User: The target is phosphoglycolate phosphatase from Acholeplasma.

Target sequence: MIRTIIFDLDGTILDTIQDLTNAVNYTLNQFKLPNITSVEAKSFLGYGASYLLNQAKKTSPIHTEDLLKIYIPYMESHNQIESQPYEGIMDLLNELKGKYRLGIVSNKHQEALDMVVDKYFKGYFDVVIGDQVNQPKKPDPYPLLKAIQDLDSSIHETLYIGDTEVDLKTAKNAHVKVVAVTWGFRSLDELKREKPNFIIDEPKQLKDLIKGENACQS

Starting binder: MSLLDQFMSEDPESILVLMEANIESTSKLIERIRRSEGGATEEEIQEFHRLQAEGLWLAIALKEALR

The predicted pose of the binder on its target:
């Protein structure tokens, strides 16, 4: 019986690609490095800010930690300019709220994540876990398992929703069923390689999927 | 095979024994840090986080084993 639904943020419930690309390019420009495109940014997203900037600086010898010192404060002040929930997400969350335990697990820096959740999803999520000092990031199962524990739930009652191979690997590592969404940062072919339990094209399909899973357990 | 995978295959009593060992190891580490006048070393901080992650995995595995 599915009773808990946990979402990734970027590329899953919130369309953040433009704000993220702009923040990366602002950071690169401070070190006189070339811009990246939003297509490149999508391919670098999912593994956290350190990985993102390390990829974005390409062969530059500039230490990624120095880029992070610019990027993190910039994102904290510029994460709400172009970002919007994906079409159908707010309707989905309204249907789920009060019926399911809801969480977010993201490799986004915790402070920026909290700001974004407060802006766009205030009152919807019971647990919000981002990147924290001395904590493993996805695809390590730790943040997902921690969210499940904090929701007072279990792995067999949980469905994880994500848009990248990072999410799909996280769920596999945590022994949690995963739904891949096609509207985010990865192609259908990339998602299929990870063999997720389900793939959906629209948020509304998640409701029917959950009902189907719960009906088979009656 | 990951450590979580191993715990997921254990019976409840074996998991409880492992949880007791994890709690004891955590307590000993905390006492070692407390006796150190310079605070925790980087190695001690990493060991603490390892023990916390293990404790989480044991708690998840126990809940599944009692299902």
């Amino acid at each position: 019986m599915i009773r808990t639904i946990i979402f990734d943020l970027d590329g899953t419930i919130l369309d953040t690609i433009q704000d993220l690309t702009n923040a990366v390019n602002y950071t690169l420009n401070q070190f006189k490095l070339p811009n990246i495109t939003s297509v490149e940014a999508k391919s670098f997203l999912g593994y956290g800010a350190s990985y993102l900037l390390n990829q974005a600086k390409k062969t530059s010898p500039i230490h990624t930690e120095d880029l992070l010192k610019i990027y993190i404060p910039y994102m904290e002040s510029h994460n709400q300019i172009e970002s919007q929930p994906y079409e159908g997400i707010m309707d989905l969350l309204n249907e789920l709220k009060g019926k399911y335990r809801l969480g977010i697990v993201s490799n986004k820096h915790q402070e920026a994540l909290d700001m974004v959740v407060d802006k766009y999803f205030k009152g919807y999520f019971d647990v919000v876990i981002g990147d924290q000092v001395n904590q493993p990031k996805k695809p390590d199962p730790y943040p997902l398992l921690k969210a499940i524990q904090d929701l007072d739930s279990s792995i067999h009652e949980t469905l994880y929703i994500g848009d990248t191979e990072v999410d799909l690997k996280t769920a596999k590592n945590a022994h949690v069923k995963v739904v891949a969404v096609t509207w985010g940062f990865r192609s259908l072919d990339e998602l299929k390689r990870e063999k997720p339990n389900f793939i959906i094209d629209e948020p509304k399909q998640l409701k029917d999927l959950i009902k189907g899973e719960n009906a088979c357990q009656s | 095979m990951s450590l979580l995978d191993q715990f997921m295959s254990e019976d409840p009593e074996s998991i409880l024994v492992l949880m007791e060992a994890n709690i004891e190891s955590t307590s000993k580490l905390i006492e070692r840090i407390r006796r150190s006048e310079g605070g925790a070393t980087e190695e001690e901080i990493q060991e603490f986080h390892r023990l916390q992650a293990e404790g989480l995995w044991l708690a998840i595995a126990l809940k599944e084993a009692l299902r």

All structures and binding outcomes here are computed predictions, not experimental observations.

Does p.Leu4Phe weaken the binder's interaction with the target?

Model: No, the predicted interaction tightens, so the change is kept. In the binder's first helix, Leu4 rests against the target's Leu145 and Ala174. Phe keeps both and also reaches His175. Its ring probably fills this site better, although some contacts elsewhere disappear, including binder Lys63's salt bridge to target Asp152.

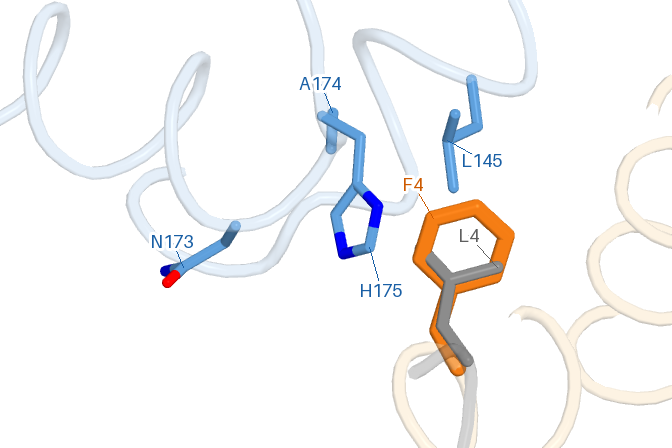
p.Leu4Phe, with the old side chain in gray, the new in orange, and target Leu145, Ala174 and His175 in blue. These views use one predicted model apiece and draw its polar contacts as dashes; the description keeps to bonds found in a majority of the models.

User: Would p.Leu56Lys bind less well than the best design so far?

Model: Yes, far less well in the prediction. Leu56, in the binder's third helix, lies against target Tyr142, Leu145, Lys146 and Gln149. With Lys, no reliable binding arrangement emerges. Burying a charge there, near the target's own lysine, is probably costly.

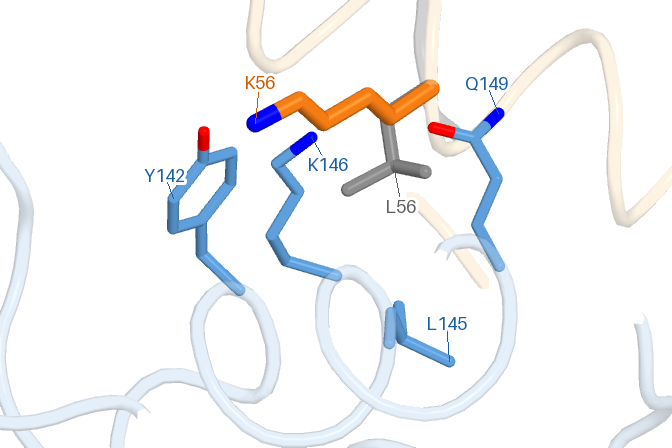
p.Leu56Lys laid onto the earlier design's pose, beside target Tyr142, Leu145, Lys146 and Gln149.

User: What's the effect of p.Asp5Gln on binding?

Model: Negative, as modelled. Asp5 in the first helix hydrogen-bonds to target His175, and the Gln variant has no dependable placement. The short, charged carboxylate may suit that histidine better than a longer amide.

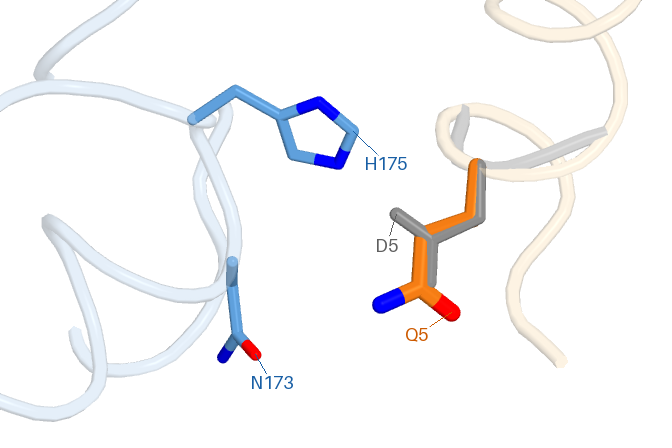
p.Asp5Gln near target Asn173 and His175.

User: Quick question: does p.Leu56Val improve binding?

Model: Yes, predicted binding goes up, and Val stays. It retains all of leucine's partners. Binder Ile60 gains contact with target Ile148 and Gln149, and the Lys63 salt bridge returns, suggesting that a smaller hydrophobic side chain lets the helix settle better.

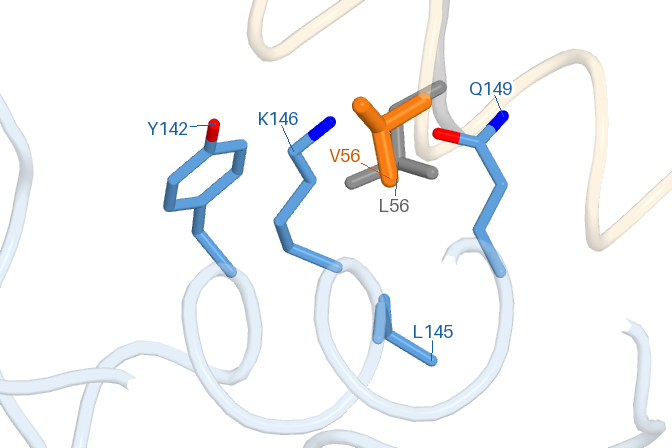
p.Leu56Val among target Tyr142, Leu145, Lys146 and Gln149.

User: With p.Phe4Tyr/p.Met8Arg, would the binder hold on more firmly?

Model: No, its predicted grip is far weaker. Phe4 meets target Leu145, Ala174 and His175, while Met8, a turn along, meets Ile155 and His175. The variant cannot be placed with confidence. Both changes bring polar groups to a largely nonpolar patch, and either could be responsible.

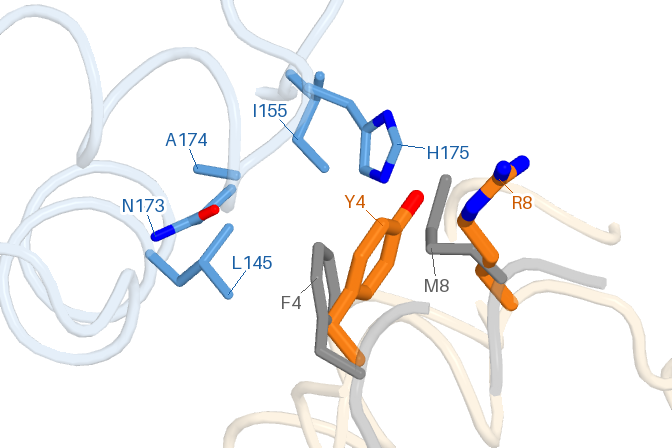
p.Phe4Tyr/p.Met8Arg near target Leu145, Ile155, Ala174 and His175.

User: Does p.Arg67Asn weaken the interaction?

Model: Yes, the modelled interaction weakens. Arg67, at the binder's tail, lies along target His156 and hydrogen-bonds to it. Asn seems too short and only grazes it. New contacts from binder Ile60 and Glu64 to target Ile155 apparently don't compensate.

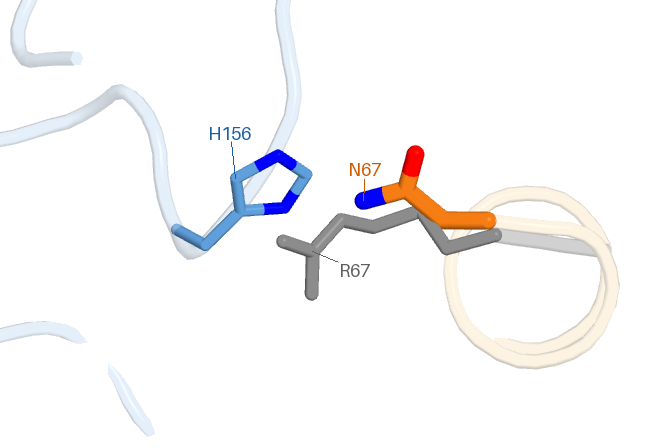
p.Arg67Asn beside target His156.

User: Would p.Ala59Arg bind less well than the best design so far?

Model: No, it is expected to bind about as well, so Ala remains. Ala59 in the third helix just brushes target Gln149. Arg makes fuller contact without a clear benefit, suggesting a tolerant position at the interface's edge.

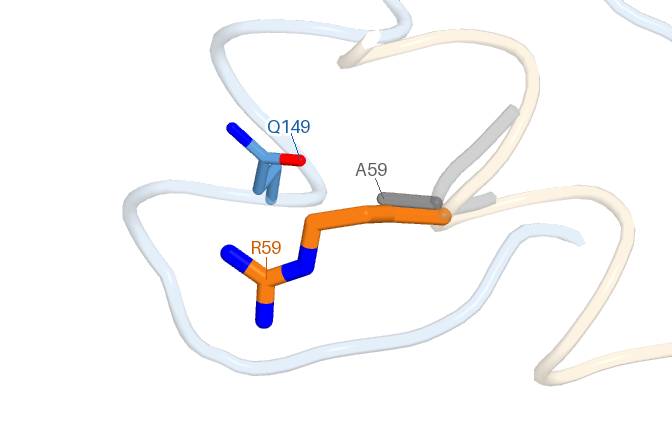
p.Ala59Arg beside target Gln149.

User: What does p.Arg67Glu do to binding?

Model: Harm, according to the prediction. Glu still rests against target His156 but loses arginine's hydrogen bond, and extra contacts with target Ile155 don't make up for it. Both replacements at 67 lack that bond, so arginine's reach and donor groups probably help.

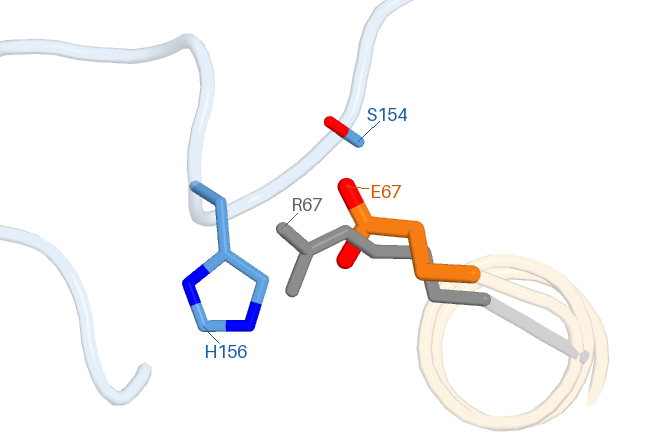
p.Arg67Glu near target Ser154 and His156.

User: Does p.Ile45Thr/p.Val56Arg make it bind better?

Model: No, predicted binding is far worse, with no trustworthy arrangement of the complex. Ile45 in the third helix only skims target Asn134, whereas Val56 sits against the Tyr142 helix. Arg56 is the likelier cause, given the Lys result, but this round doesn't isolate it.

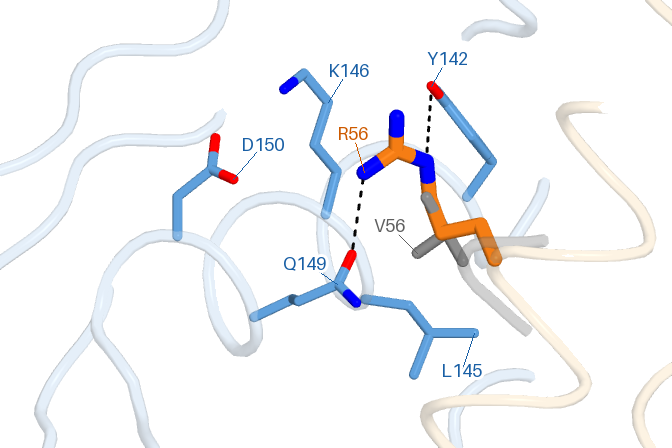
The p.Val56Arg change near target Tyr142, Leu145, Lys146 and Gln149.

User: Would p.His49Met/p.Ala59Phe give a firmer hold?

Model: No, a looser one is predicted. His49 in the third helix touches target Asn134 and hydrogen-bonds to Gln135. Met touches both without that bond, while Phe59 leans on target Gln149. The lost bond is a plausible cause, though the two effects can't be separated.

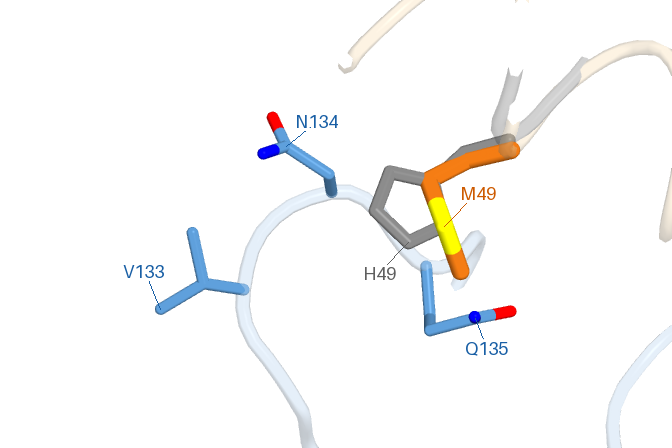
The p.His49Met change beside target Val133, Asn134 and Gln135.

User: Does p.Phe4His weaken the interaction?

Model: Yes, greatly, in the prediction. Phe4 nestles against target Leu145, Ala174 and His175, but the His variant has no convincing placement. Since Leu also serves here, the site seems to need hydrophobic bulk, which a polar ring supplies poorly.

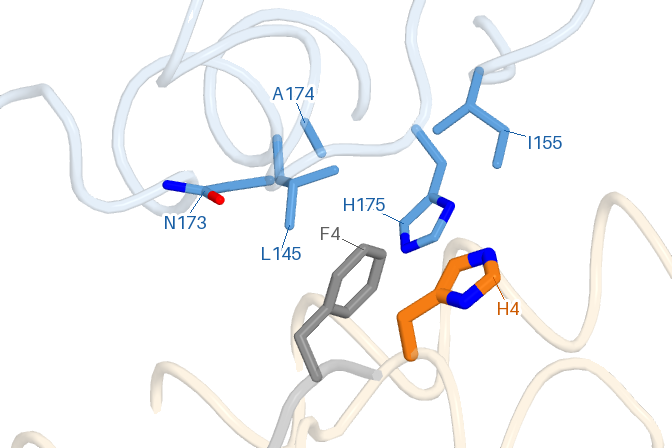
p.Phe4His near target Leu145, Ala174 and His175.

User: Would p.Gln46Lys/p.Trp57Tyr bind less well than the best design so far?

Model: No, it is predicted to bind far better, and both third-helix changes carry forward. Lys46, like Gln, scarcely reaches target Asn134. Trp57 contacts target Leu145, while Tyr keeps that contact, adds Tyr142 and hydrogen-bonds to Asp140. That points to Tyr57, with its ring and hydroxyl, although neither change is tested alone.

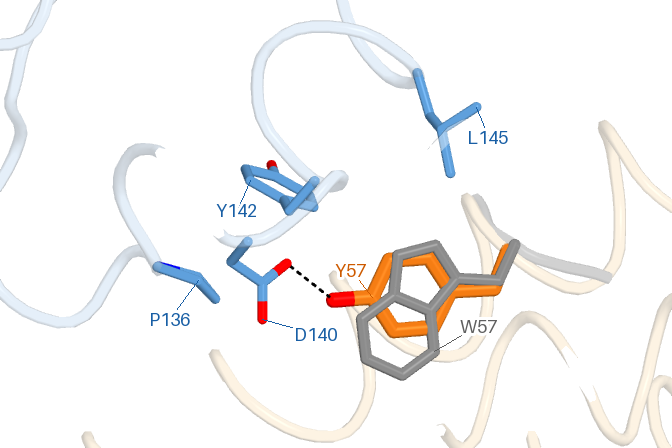
The p.Trp57Tyr change among target Asp140, Tyr142 and Leu145.

User: What's the effect of p.Ile60Asp?

Model: Negative, and strongly so in the prediction. Ile60 in the third helix fits against target Leu145, Ile148 and Gln149. With Asp, the binder's position becomes uncertain, probably because a carboxylate is costly to bury against nonpolar side chains.

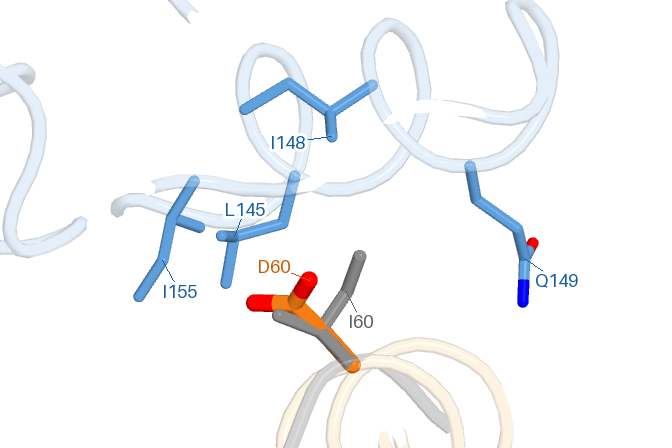
p.Ile60Asp laid onto the earlier design's pose, near target Leu145, Ile148, Gln149 and Ile155.

User: And does p.Ile60Trp improve binding?

Model: No, computed binding is worse. Trp keeps isoleucine's partners, adds target Ser154 and Ile155, and hydrogen-bonds to the Leu145 backbone. But binder Met8 loses target Ile155, and Val56 loses Leu145 and Lys146. The large ring seems to gain contacts by prying its neighbours away.

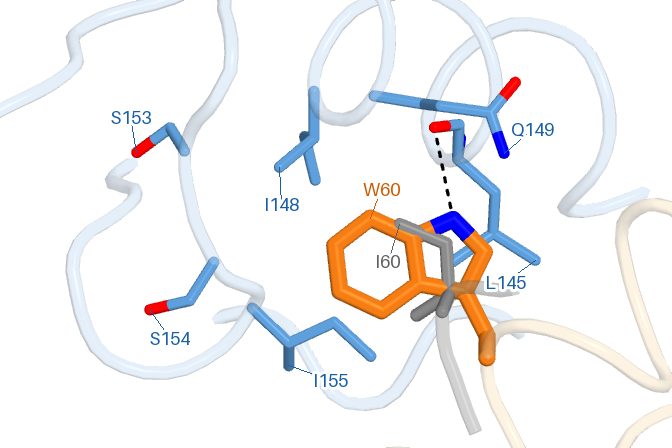
p.Ile60Trp among target Leu145, Ile148, Gln149, Ser154 and Ile155.

User: With p.His49Leu/p.Glu64Asp, would the binder hold on more firmly?

Model: No, less firmly, as modelled. Leu49 keeps contact with target Asn134 but lacks histidine's hydrogen bond to Gln135. Glu64, late in the third helix, lies against target Ile155 and His156 and hydrogen-bonds to the latter, while the shorter Asp hardly reaches either. Either loss could matter.

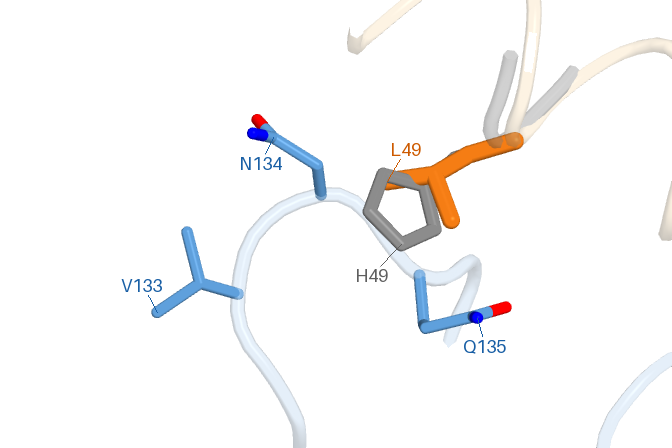
The p.His49Leu change beside target Val133, Asn134 and Gln135.

User: Does p.Ile45Leu/p.Val56Ala weaken the interaction?

Model: Yes, the predicted interaction is far weaker. Position 45 only grazes target Asn134 either way. Val56 at this stage contacts target Tyr142, Leu145 and Lys146, but Ala keeps just Tyr142. It probably leaves a gap, though a contribution from Leu45 can't be excluded.

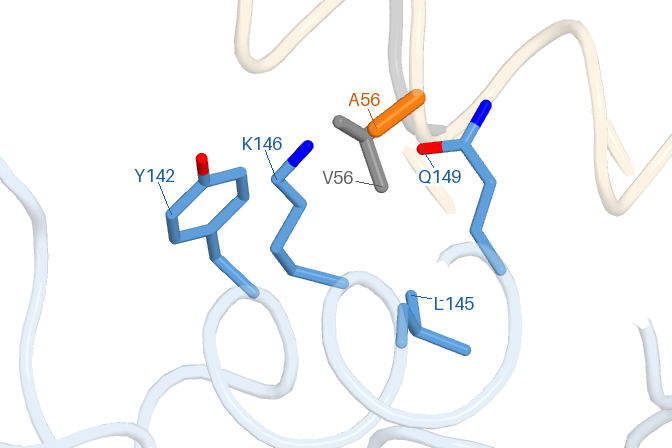
The p.Val56Ala change near target Tyr142, Leu145, Lys146 and Gln149.

User: Would p.Glu64Lys bind less well than the best design so far?

Model: Yes, less well, by prediction. Lys loses glutamate's contact and hydrogen bond with target His156 and only brushes Ile155. Binder His49's bond to target Gln135 also disappears. Together with the Asp variant, this suggests that 64 needs both length and a hydrogen-bond acceptor.

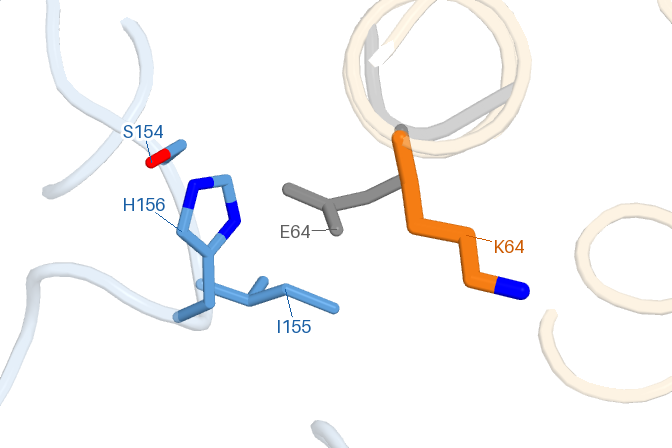
p.Glu64Lys near target Ser154, Ile155 and His156.

User: Which design comes out best, and what does this target want?

Model: The best carries p.Leu4Phe/p.Gln46Lys/p.Leu56Val/p.Trp57Tyr. It is predicted to bind far better than the starting design, with a confidently modelled interface.

Final binder: MSLFDQFMSEDPESILVLMEANIESTSKLIERIRRSEGGATEEEIKEFHRLQAEGVYLAIALKEALR

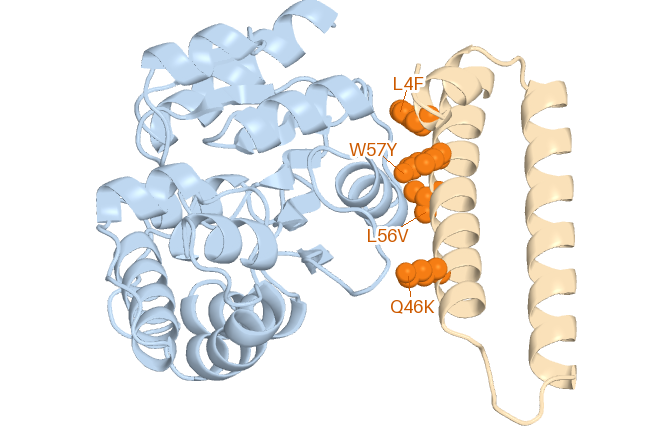
The whole final complex, with the target in pale blue, the binder in pale orange and side chains that differ from the start as orange spheres.

The predictions favor a well-fitted hydrophobic centre around target Leu145, made from the binder's Phe4, Val56 and Ile60, with Met8 against target Ile155 and Ala53 against Tyr142. Tyr57 appears to extend that centre while bonding to target Asp140.

Around it, they favor polar side chains that reach their partners: binder Asp5 to target His175, His49 to Gln135, Lys63 to Asp152, and Glu64 to His156. Arg is preferred at binder position 67, though in the final model it touches His156 without a hydrogen bond.

They disfavor charge at binder positions 56 and 60, a polar ring at 4, Trp at 60 and probably anything as small as Ala at 56. Extra contacts bring little when they lie at the edge, as at 59, or come at the expense of neighbouring ones.